The target is a DUF3303 domain-containing protein, or possibly one domain of it. The site lies mainly on its strands, where aromatic and aliphatic side chains sit among charged ones.

Target sequence: MMEILINEYDWKAPKKVRRLTEIIKKLKGSGWEKFGHNGTIVFFKDITEERARIELKGLGINEVKAEVWEEELYYNNIF

Starting antibody Fv: VH: QVQLVESGGGVVQPGGSLRLSCAASGFTFSSYAMHWVRQVPGKGLEWVAIIISNDRRKYYADSVQGRFTISRDNSKKTLFLRMNSLRAEDTAVYYCAKFSVDLEGFDYWGQGTLVTVSS VL: DIQMTQSPSTLSASVGDRVTITCRASQGVGDELAWYQQKPGKAPKLLIYKASYLQSGVPSRFSGSGSGTEFTLTITSLQPEDFATYYCQQTKDGITFGQGTKVEIK

This is the structural model for those sequences.
């Protein structure tokens, strides 16, 4: 599962709010699911890191990063 | 065909604990976020929790934060809700539900399992 | 939290009536609003998504409209199977449901 985290606080300026709205629309239109909670937006999609990078580039989105999150890596970083 | 089946409901005393399960079939379980939504008998719906990927990315309603734990086992296609420090206001029918990215709505629900918190 | 308020809470109607249910959000939710139907002892059923799109298998007598803070569910010719409770739900920030509108036989 690839995830994109957006902190809305970093996007409060009027130009950034407009750009964030555009990014949200583009990601939804490409099949990314959105969940917002307390000013954090998580986009997620079950695709590879390479596919996510290609999709973001094709959408002209360079302000955010898609992160691969694997259970094995998560446990190693916690313990 | 998509199917969600909740289990593990019952009667428990205030301060008690309970674990709900939701068996999923008919879709690629690991590809979707899963939710719990509850309904007090004779009242409205309240969203409870989401789990997105696995144990790292999960969120709760304020009313259950710190008391409830959502989890999933993708190999068993099973969603869980562990409920601790139960209160009378947690009495509800608990549904597991699947959200659709294309519809932006809950397109599949289980039939629910009743939790009664009573002394 | 974005609070969702439905009106009326209960509505008495006859078969064939035109029924309108409103949902008001405490903050703008764009078009991120869904409508559900629930019958006693059953799970909710998705009727309308993205404020105005009809879910597959839902009769065309159902329609949704609105954006931002004010939304409407309309049934243009009430049928016996439409007596149920209806909920709105937003997904803009968190997930919250309206308190419900019960549509009863007059």
């Amino acid at each position: 599962m690839m995830e994109i985290l957006i902190n809305e606080y970093d996007w409060k300026a009027p130009k950034k709010v407009r750009r964030l709205t555009e990014i949200i629309k583009k990601l939804k239109g490409s099949g990314w699911e959105k969940f917002g909670h307390n000013g954090t937006i998580v986009f997620f999609k079950d695709i590879t890191e390479e596919r996510a990078r290609i999709e973001l580039k094709g959408l002209g989105i360079n302000e955010v990063k898609a992160e691969v999150w694997e259970e094995e890596l998560y446990y190693n970083n916690i313990f | 065909q998509v199917q969600l089946v909740e289990s593990g409901g019952g009667v428990v005393q205030p301060g008690g604990s309970l674990r709900l399960s939701c068996a999923a079939s008919g879709f690629t379980f690991s590809s979707y976020a899963m939710h719990w939504v509850r309904q007090v008998p004779g009242k409205g719906l309240e969203w409870v929790a989401i789990i997105i990927s696995n144990d790292r990315r999960k969120y709760y309603a304020d009313s259950v934060q710190g008391r409830f734990t959502i989890s999933r086992d993708n190999s068993k296609k099973t969603l869980f809700l562990r409920m601790n420090s139960l209160r009378a206001e947690d009495t509800a029918v608990y549904y597991c539900a699947k959200f659709s990215v294309d519809l932006e709505g809950f397109d599949y629900w289980g039939q629910g399992t009743l939790v009664t918190v009573s002394s | 939290d974005i609070q969702m308020t439905q009106s009326p809470s209960t509505l008495s109607a006859s078969v064939g009536d035109r029924v309108t249910i409103t949902c008001r959000a405490s903050q703008g939710v764009g078009d991120e609003l869904a409508w559900y139907q629930q019958k006693p002892g059953k799970a909710p059923k998705l009727l309308i998504y993205k404020a105005s799109y009809l879910q597959s298998g839902v009769p065309s007598r159902f329609s949704g409209s609105g954006s931002g803070t004010e939304f409407t569910l309309t049934i243009t010719s009430l049928q016996p199977e439409d007596f149920a409770t209806y909920y709105c739900q937003q997904t803009k920030d968190g997930i919250t449901f309206g308190q419900g509108t019960k549509v009863e036989i007059k």

Residues are numbered sequentially along each chain. Every structure and outcome here comes from a prediction model, with nothing measured in the lab. Each mutant is built on and compared with the working design, the best so far.

## Mutant 1

Heavy-chain Ile52 to Phe and Asn54 to Arg both fall in CDR-H2, where Ile52 packs against target Val42 and Phe44, and Asn54 against Trp69. The modelled interface deteriorates. Phe52 meets target Phe35 and Phe44 and Arg54 pairs with Asp46, but the antibody shifts, and heavy-chain Ser31 and Ala33 lose their contacts. The larger side chains may crowd the site.

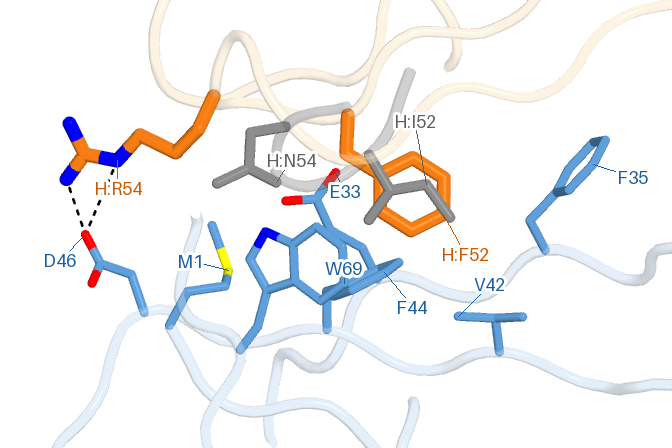
Heavy-chain Ile52 to Phe and Asn54 to Arg near target Phe44 and Asp46, with old side chains gray, new ones orange and target residues blue. The close-ups each come from a single predicted structure, whose polar contacts are dashed; a bond that most other predictions lack is treated as absent in the text.

## Mutant 2

Heavy-chain Arg57 to Gln replaces a salt bridge to target Glu3 and packing on Leu5 and Val42. Heavy-chain Tyr59 to Ser removes a ring lying against target Phe35, His37 and Val42. The pair ranks far worse, with no reliable placement of the antibody. Losing both charge and buried surface is the likely reason.

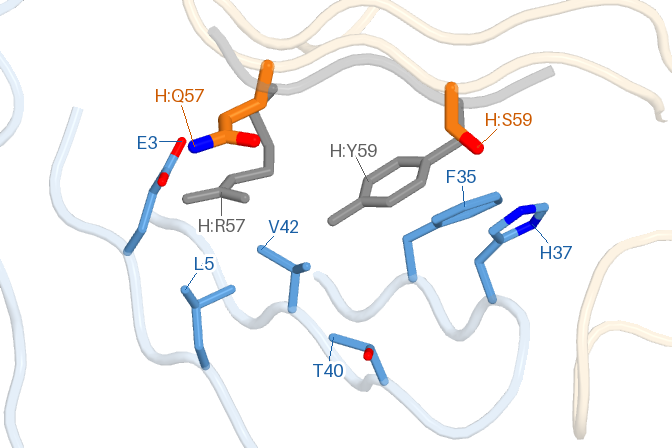
Heavy-chain Arg57 to Gln and Tyr59 to Ser, laid onto the earlier pose near target Glu3 and Phe35.

## Mutant 3

In CDR-H3, heavy-chain Phe99 to Tyr alters a residue grazing target Glu33, and Glu104 to Arg reverses a charge paired with Lys28. Binding is predicted to be weaker. The antibody docks differently, with both new residues against target Tyr74. Repulsion from Lys28 could disfavor the original arrangement.

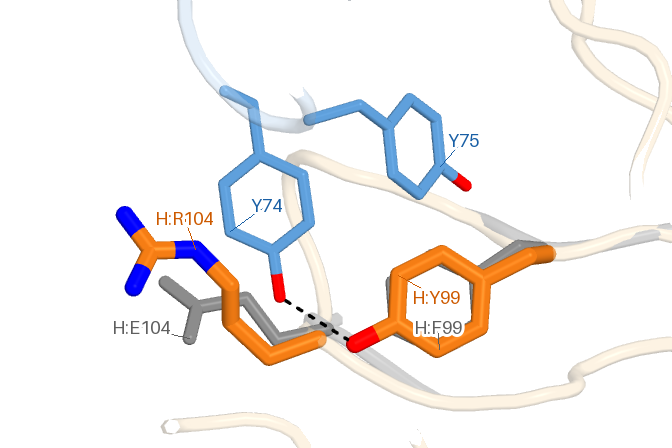
Heavy-chain Phe99 to Tyr and Glu104 to Arg near target Tyr74 and Tyr75, with the old binder laid onto the new pose.

## Mutant 4

Heavy-chain Asn54 to Glu and Arg56 to Gly replace residues that both rest on target Trp69. The modelled interface improves, and this becomes the working design. Glu54 finds no lasting partner and Gly56 only skims the target. However, heavy-chain Arg57 gains Trp69 and a backbone hydrogen bond to Glu3, and Ile52 reaches Glu3 as Ser53 lets go of it. Glycine may let the loop settle, though either change could be responsible.

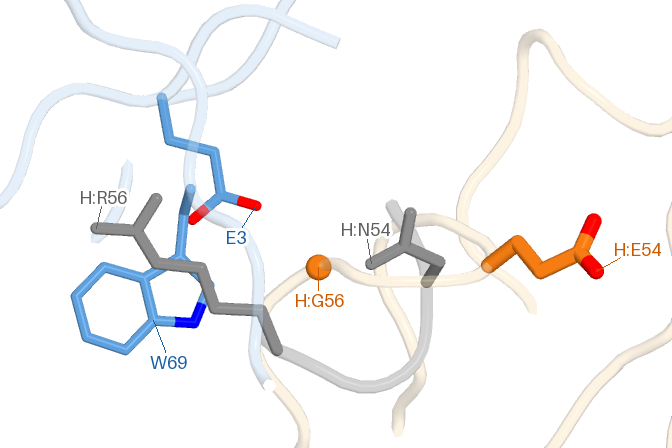
Heavy-chain Asn54 to Glu and Arg56 to Gly near target Glu3 and Trp69, with the old binder laid onto the new pose.

## Mutant 5

Heavy-chain Ser31 to Val removes a hydroxyl from a residue hydrogen-bonded to target Asp46, and comes with Phe99 to Tyr beside target Glu33. This mutant ranks worse. Val31 still touches Asp46 but loses the hydrogen bond, Tyr99 adds no contact, and light-chain Glu32 parts from target Lys28. The lost polar links probably contribute.

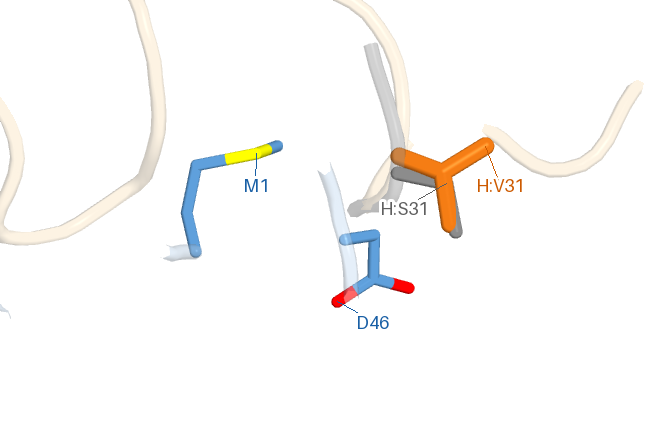
Heavy-chain Ser31 to Val near target Met1 and Asp46.

## Mutant 6

Heavy-chain Ser53 to Glu and Phe99 to Asn affect residues that, respectively, lean on target Met1 and brush Glu33. Predicted binding is much weaker. The antibody adopts another pose, with Glu53 pairing with target Arg18. An acid near target Glu3 may be unwelcome, or position 99 may need a nonpolar side chain.

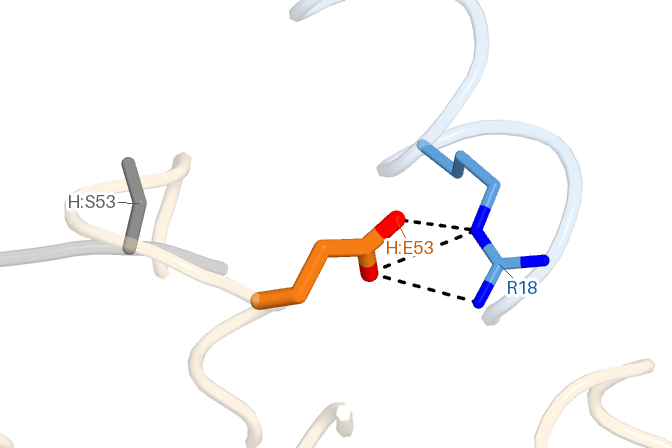
Heavy-chain Ser53 to Glu near target Arg18, with the old binder laid onto the new pose.

## Mutant 7

Heavy-chain His35 to Met accompanies light-chain Asp93 to His. His35 lightly touches target Phe35, while Asp93 skirts target Gly36 through Gly39. The modelled interface deteriorates sharply, leaving no dependable pose. Such faint contacts do not explain so large a loss.

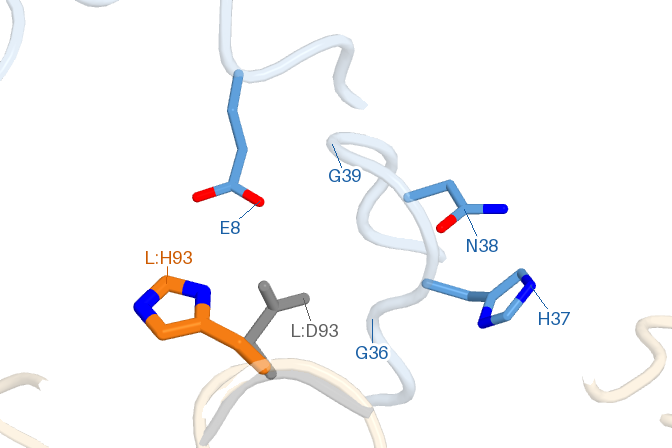
Light-chain Asp93 to His beside target Gly36 through Gly39.

## Mutant 8

Heavy-chain Ile52 to Gln puts an amide where the side chain meets target Glu3, Val42 and Phe44. Heavy-chain Lys58 to Tyr removes the charge paired with target Glu71. The result ranks far worse, and its docking is uncertain. Glutamine probably suits the hydrophobic patch poorly, and tyrosine cannot keep the salt bridge.

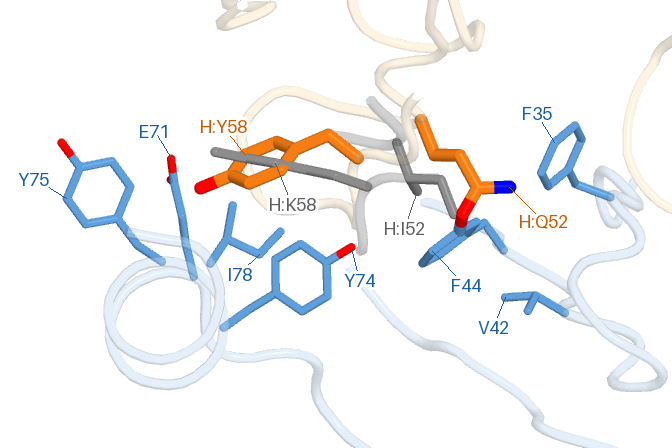
Heavy-chain Ile52 to Gln and Lys58 to Tyr near target Val42, Phe44 and Glu71.

## Mutant 9

Heavy-chain Ile52 to Pro alters the same contact with target Val42 and Phe44, while Gly56 to Asp adds a side chain close to target Glu3 and Trp69. The antibody is predicted to bind much more weakly and has no trustworthy pose. Both changes restrict the backbone and may distort CDR-H2, and aspartate could also repel Glu3.

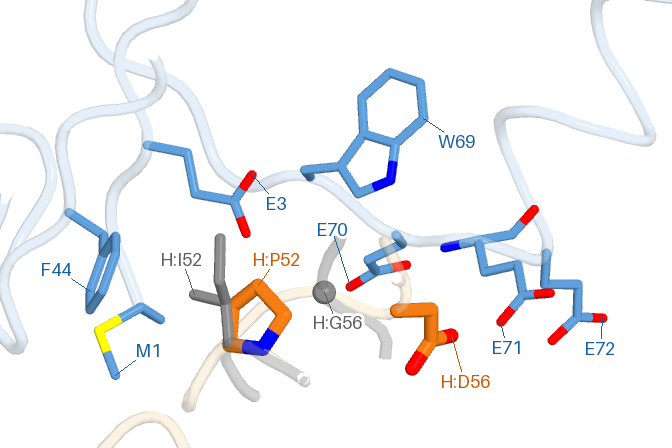
Heavy-chain Ile52 to Pro and Gly56 to Asp, laid onto the earlier pose near target Glu3, Phe44 and Trp69.

## Mutant 10

Heavy-chain Tyr32 to Phe, at the edge of target Met1, joins Arg57 to Leu, which replaces a residue engaging target Glu3, Leu5 and Trp69. The combination ranks worse. Phe32 stays peripheral. Leu57 packs against target Leu5, Val42, Trp69 and Tyr74, but neither it nor heavy-chain Ile52 holds Glu3. Hydrophobic contact seems an incomplete substitute for the charge pair.

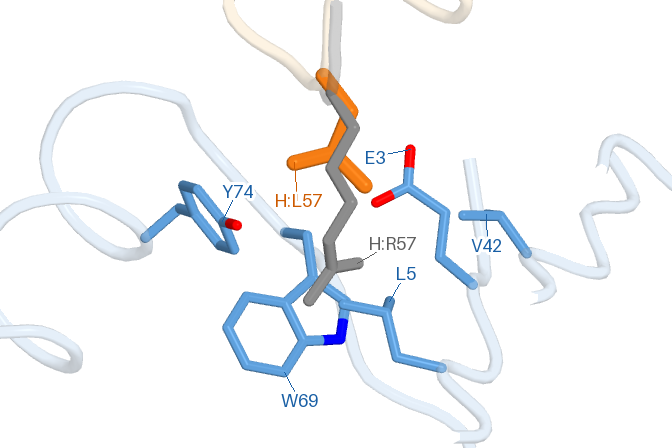
Heavy-chain Arg57 to Leu among target Glu3, Leu5, Val42, Trp69 and Tyr74.

## Mutant 11

Heavy-chain His35 to Phe and Tyr59 to Ser both border target Phe35, which His35 grazes and Tyr59 covers along with His37 and Val42. The modelled interface deteriorates greatly. The new phenylalanine packs against target Phe35 and Ser59 hydrogen-bonds to His37, but these gains apparently cannot replace the tyrosine ring.

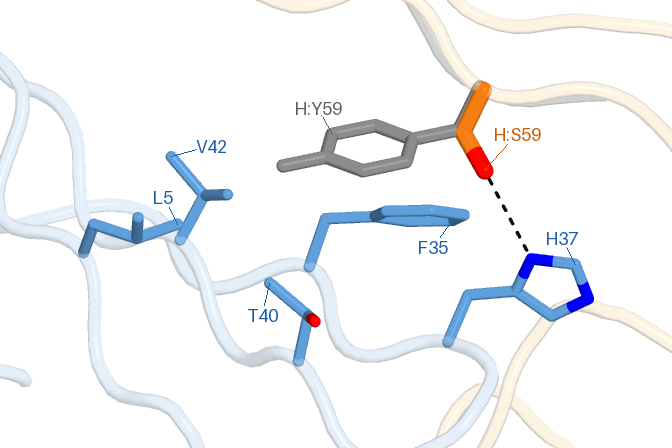
Heavy-chain Tyr59 to Ser near target Phe35, His37 and Val42.

## Mutant 12

Heavy-chain Arg57 to Trp and Lys58 to Asn neutralize the partners of target Glu3 and Glu71. Predicted binding weakens greatly, and no convincing pose emerges. This acidic stretch of the target probably needs positive charge opposite it.

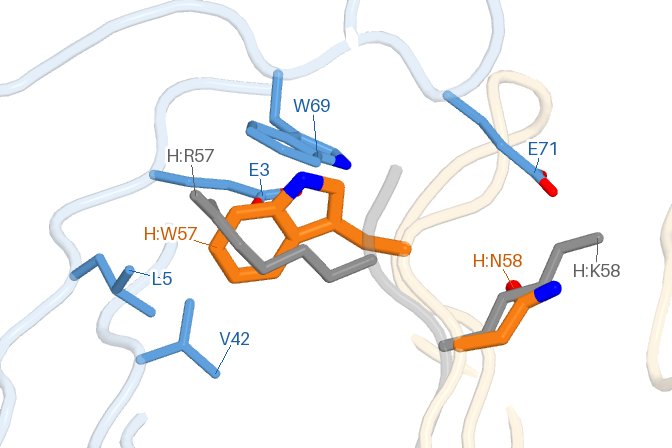
Heavy-chain Arg57 to Trp and Lys58 to Asn, laid onto the earlier pose near target Glu3 and Glu71.

## Mutant 13

Heavy-chain Ser30 to Ile enlarges a residue just reaching target Met1, and Tyr59 to Trp enlarges the ring on target Phe35, His37 and Val42. This mutant ranks worse. Ile30 makes only glancing contacts. Trp59 keeps the tyrosine's partners, but heavy-chain Ile52 and Arg57 loosen their hold on target Glu3, perhaps because the bigger ring nudges the loop.

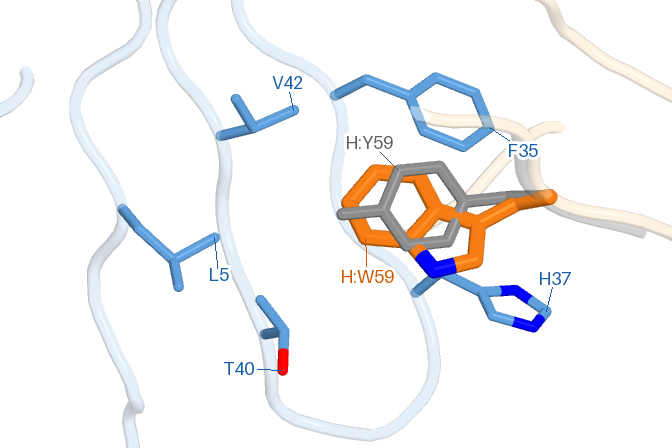
Heavy-chain Tyr59 to Trp against target Phe35, His37 and Val42.

## Mutant 14

Heavy-chain Arg57 to Asn shortens and neutralizes the partner of target Glu3. Light-chain Glu32 to Tyr removes the acid bridging target Lys28 and Lys34. The design ranks far worse and cannot be placed with confidence, plausibly because it loses charge pairing on both sides of the site.

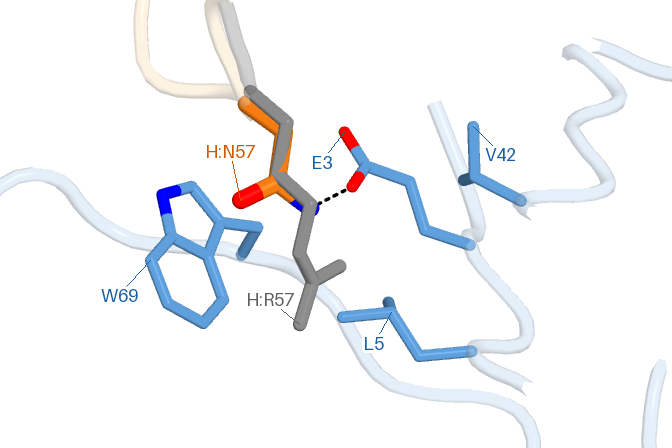
Heavy-chain Arg57 to Asn near target Glu3, Leu5 and Trp69.

## Mutant 15

Heavy-chain Tyr32 to His and Phe99 to Ile replace rings that only brush target Met1 and Glu33, respectively. Binding is predicted to be tighter, and this becomes the working design. The new residues remain marginal contacts, but heavy-chain Val101 now packs against target Gly31, and Glu104 adds packing to its salt bridge with Lys28. Smaller side chains may help CDR-H3 settle, though their separate effects are unknown.

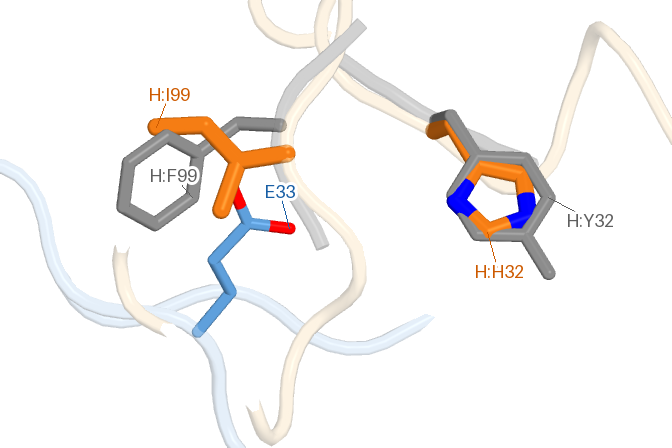
Heavy-chain Phe99 to Ile and Tyr32 to His, with target Glu33.

## Mutant 16

Heavy-chain Tyr59 to Trp, over target Phe35, His37 and Val42, now comes with Glu104 to Ile, opposite target Lys28. The modelled interface deteriorates. Ile104 hardly reaches Lys28, contacts with target Glu3 loosen as in mutant 13, and light-chain Asp93 loses a hydrogen bond to the His37 backbone. Both the lost charge and the larger ring may contribute.

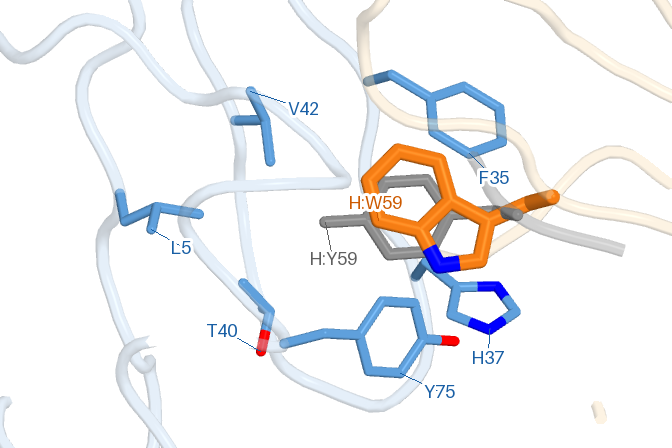
Heavy-chain Tyr59 to Trp near target Phe35, His37 and Val42.

## The resulting design

The best design is mutant 15, carrying heavy-chain Tyr32 to His, Asn54 to Glu, Arg56 to Gly and Phe99 to Ile. It ranks far better than the starting antibody, and its interface is predicted with confidence.

Final sequence: VH: QVQLVESGGGVVQPGGSLRLSCAASGFTFSSHAMHWVRQVPGKGLEWVAIIISEDGRKYYADSVQGRFTISRDNSKKTLFLRMNSLRAEDTAVYYCAKISVDLEGFDYWGQGTLVTVSS VL: DIQMTQSPSTLSASVGDRVTITCRASQGVGDELAWYQQKPGKAPKLLIYKASYLQSGVPSRFSGSGSGTEFTLTITSLQPEDFATYYCQQTKDGITFGQGTKVEIK

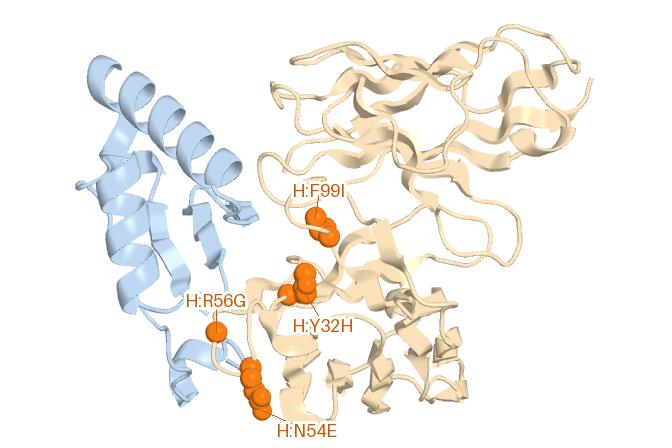
The final complex, with the target pale blue, the antibody pale orange and side chains that differ from the start as orange spheres.

## What the target wants

The predictions favor a hydrophobic center over target Phe35, Val42 and Phe44, covered by heavy-chain Trp47, Ile50, Ile52 and Tyr59 and light-chain Ile95. Position 52 appears to suit a branched aliphatic side chain, and position 59 an aromatic ring of tyrosine's size.

Around that center, they favor complementary charges: heavy-chain Arg57 and Lys58 facing target Glu3 and Glu71, and heavy-chain Glu104 and light-chain Glu32 facing target Lys28, with Glu32 also reaching Lys34. Heavy-chain Ser31 supplies a hydrogen bond to target Asp46, and CDR-L3 hydrogen-bonds along target Lys34 to Asn38.

The predicted gains come with smaller residues beside these main contacts, at heavy-chain 32, 56 and 99, together with Glu54. The models argue against neutralizing the salt bridges, resizing Tyr59, replacing Ile52 or His35, and putting Tyr or Asn at heavy-chain 99. Since every mutant carries two changes, each single-position preference remains an inference.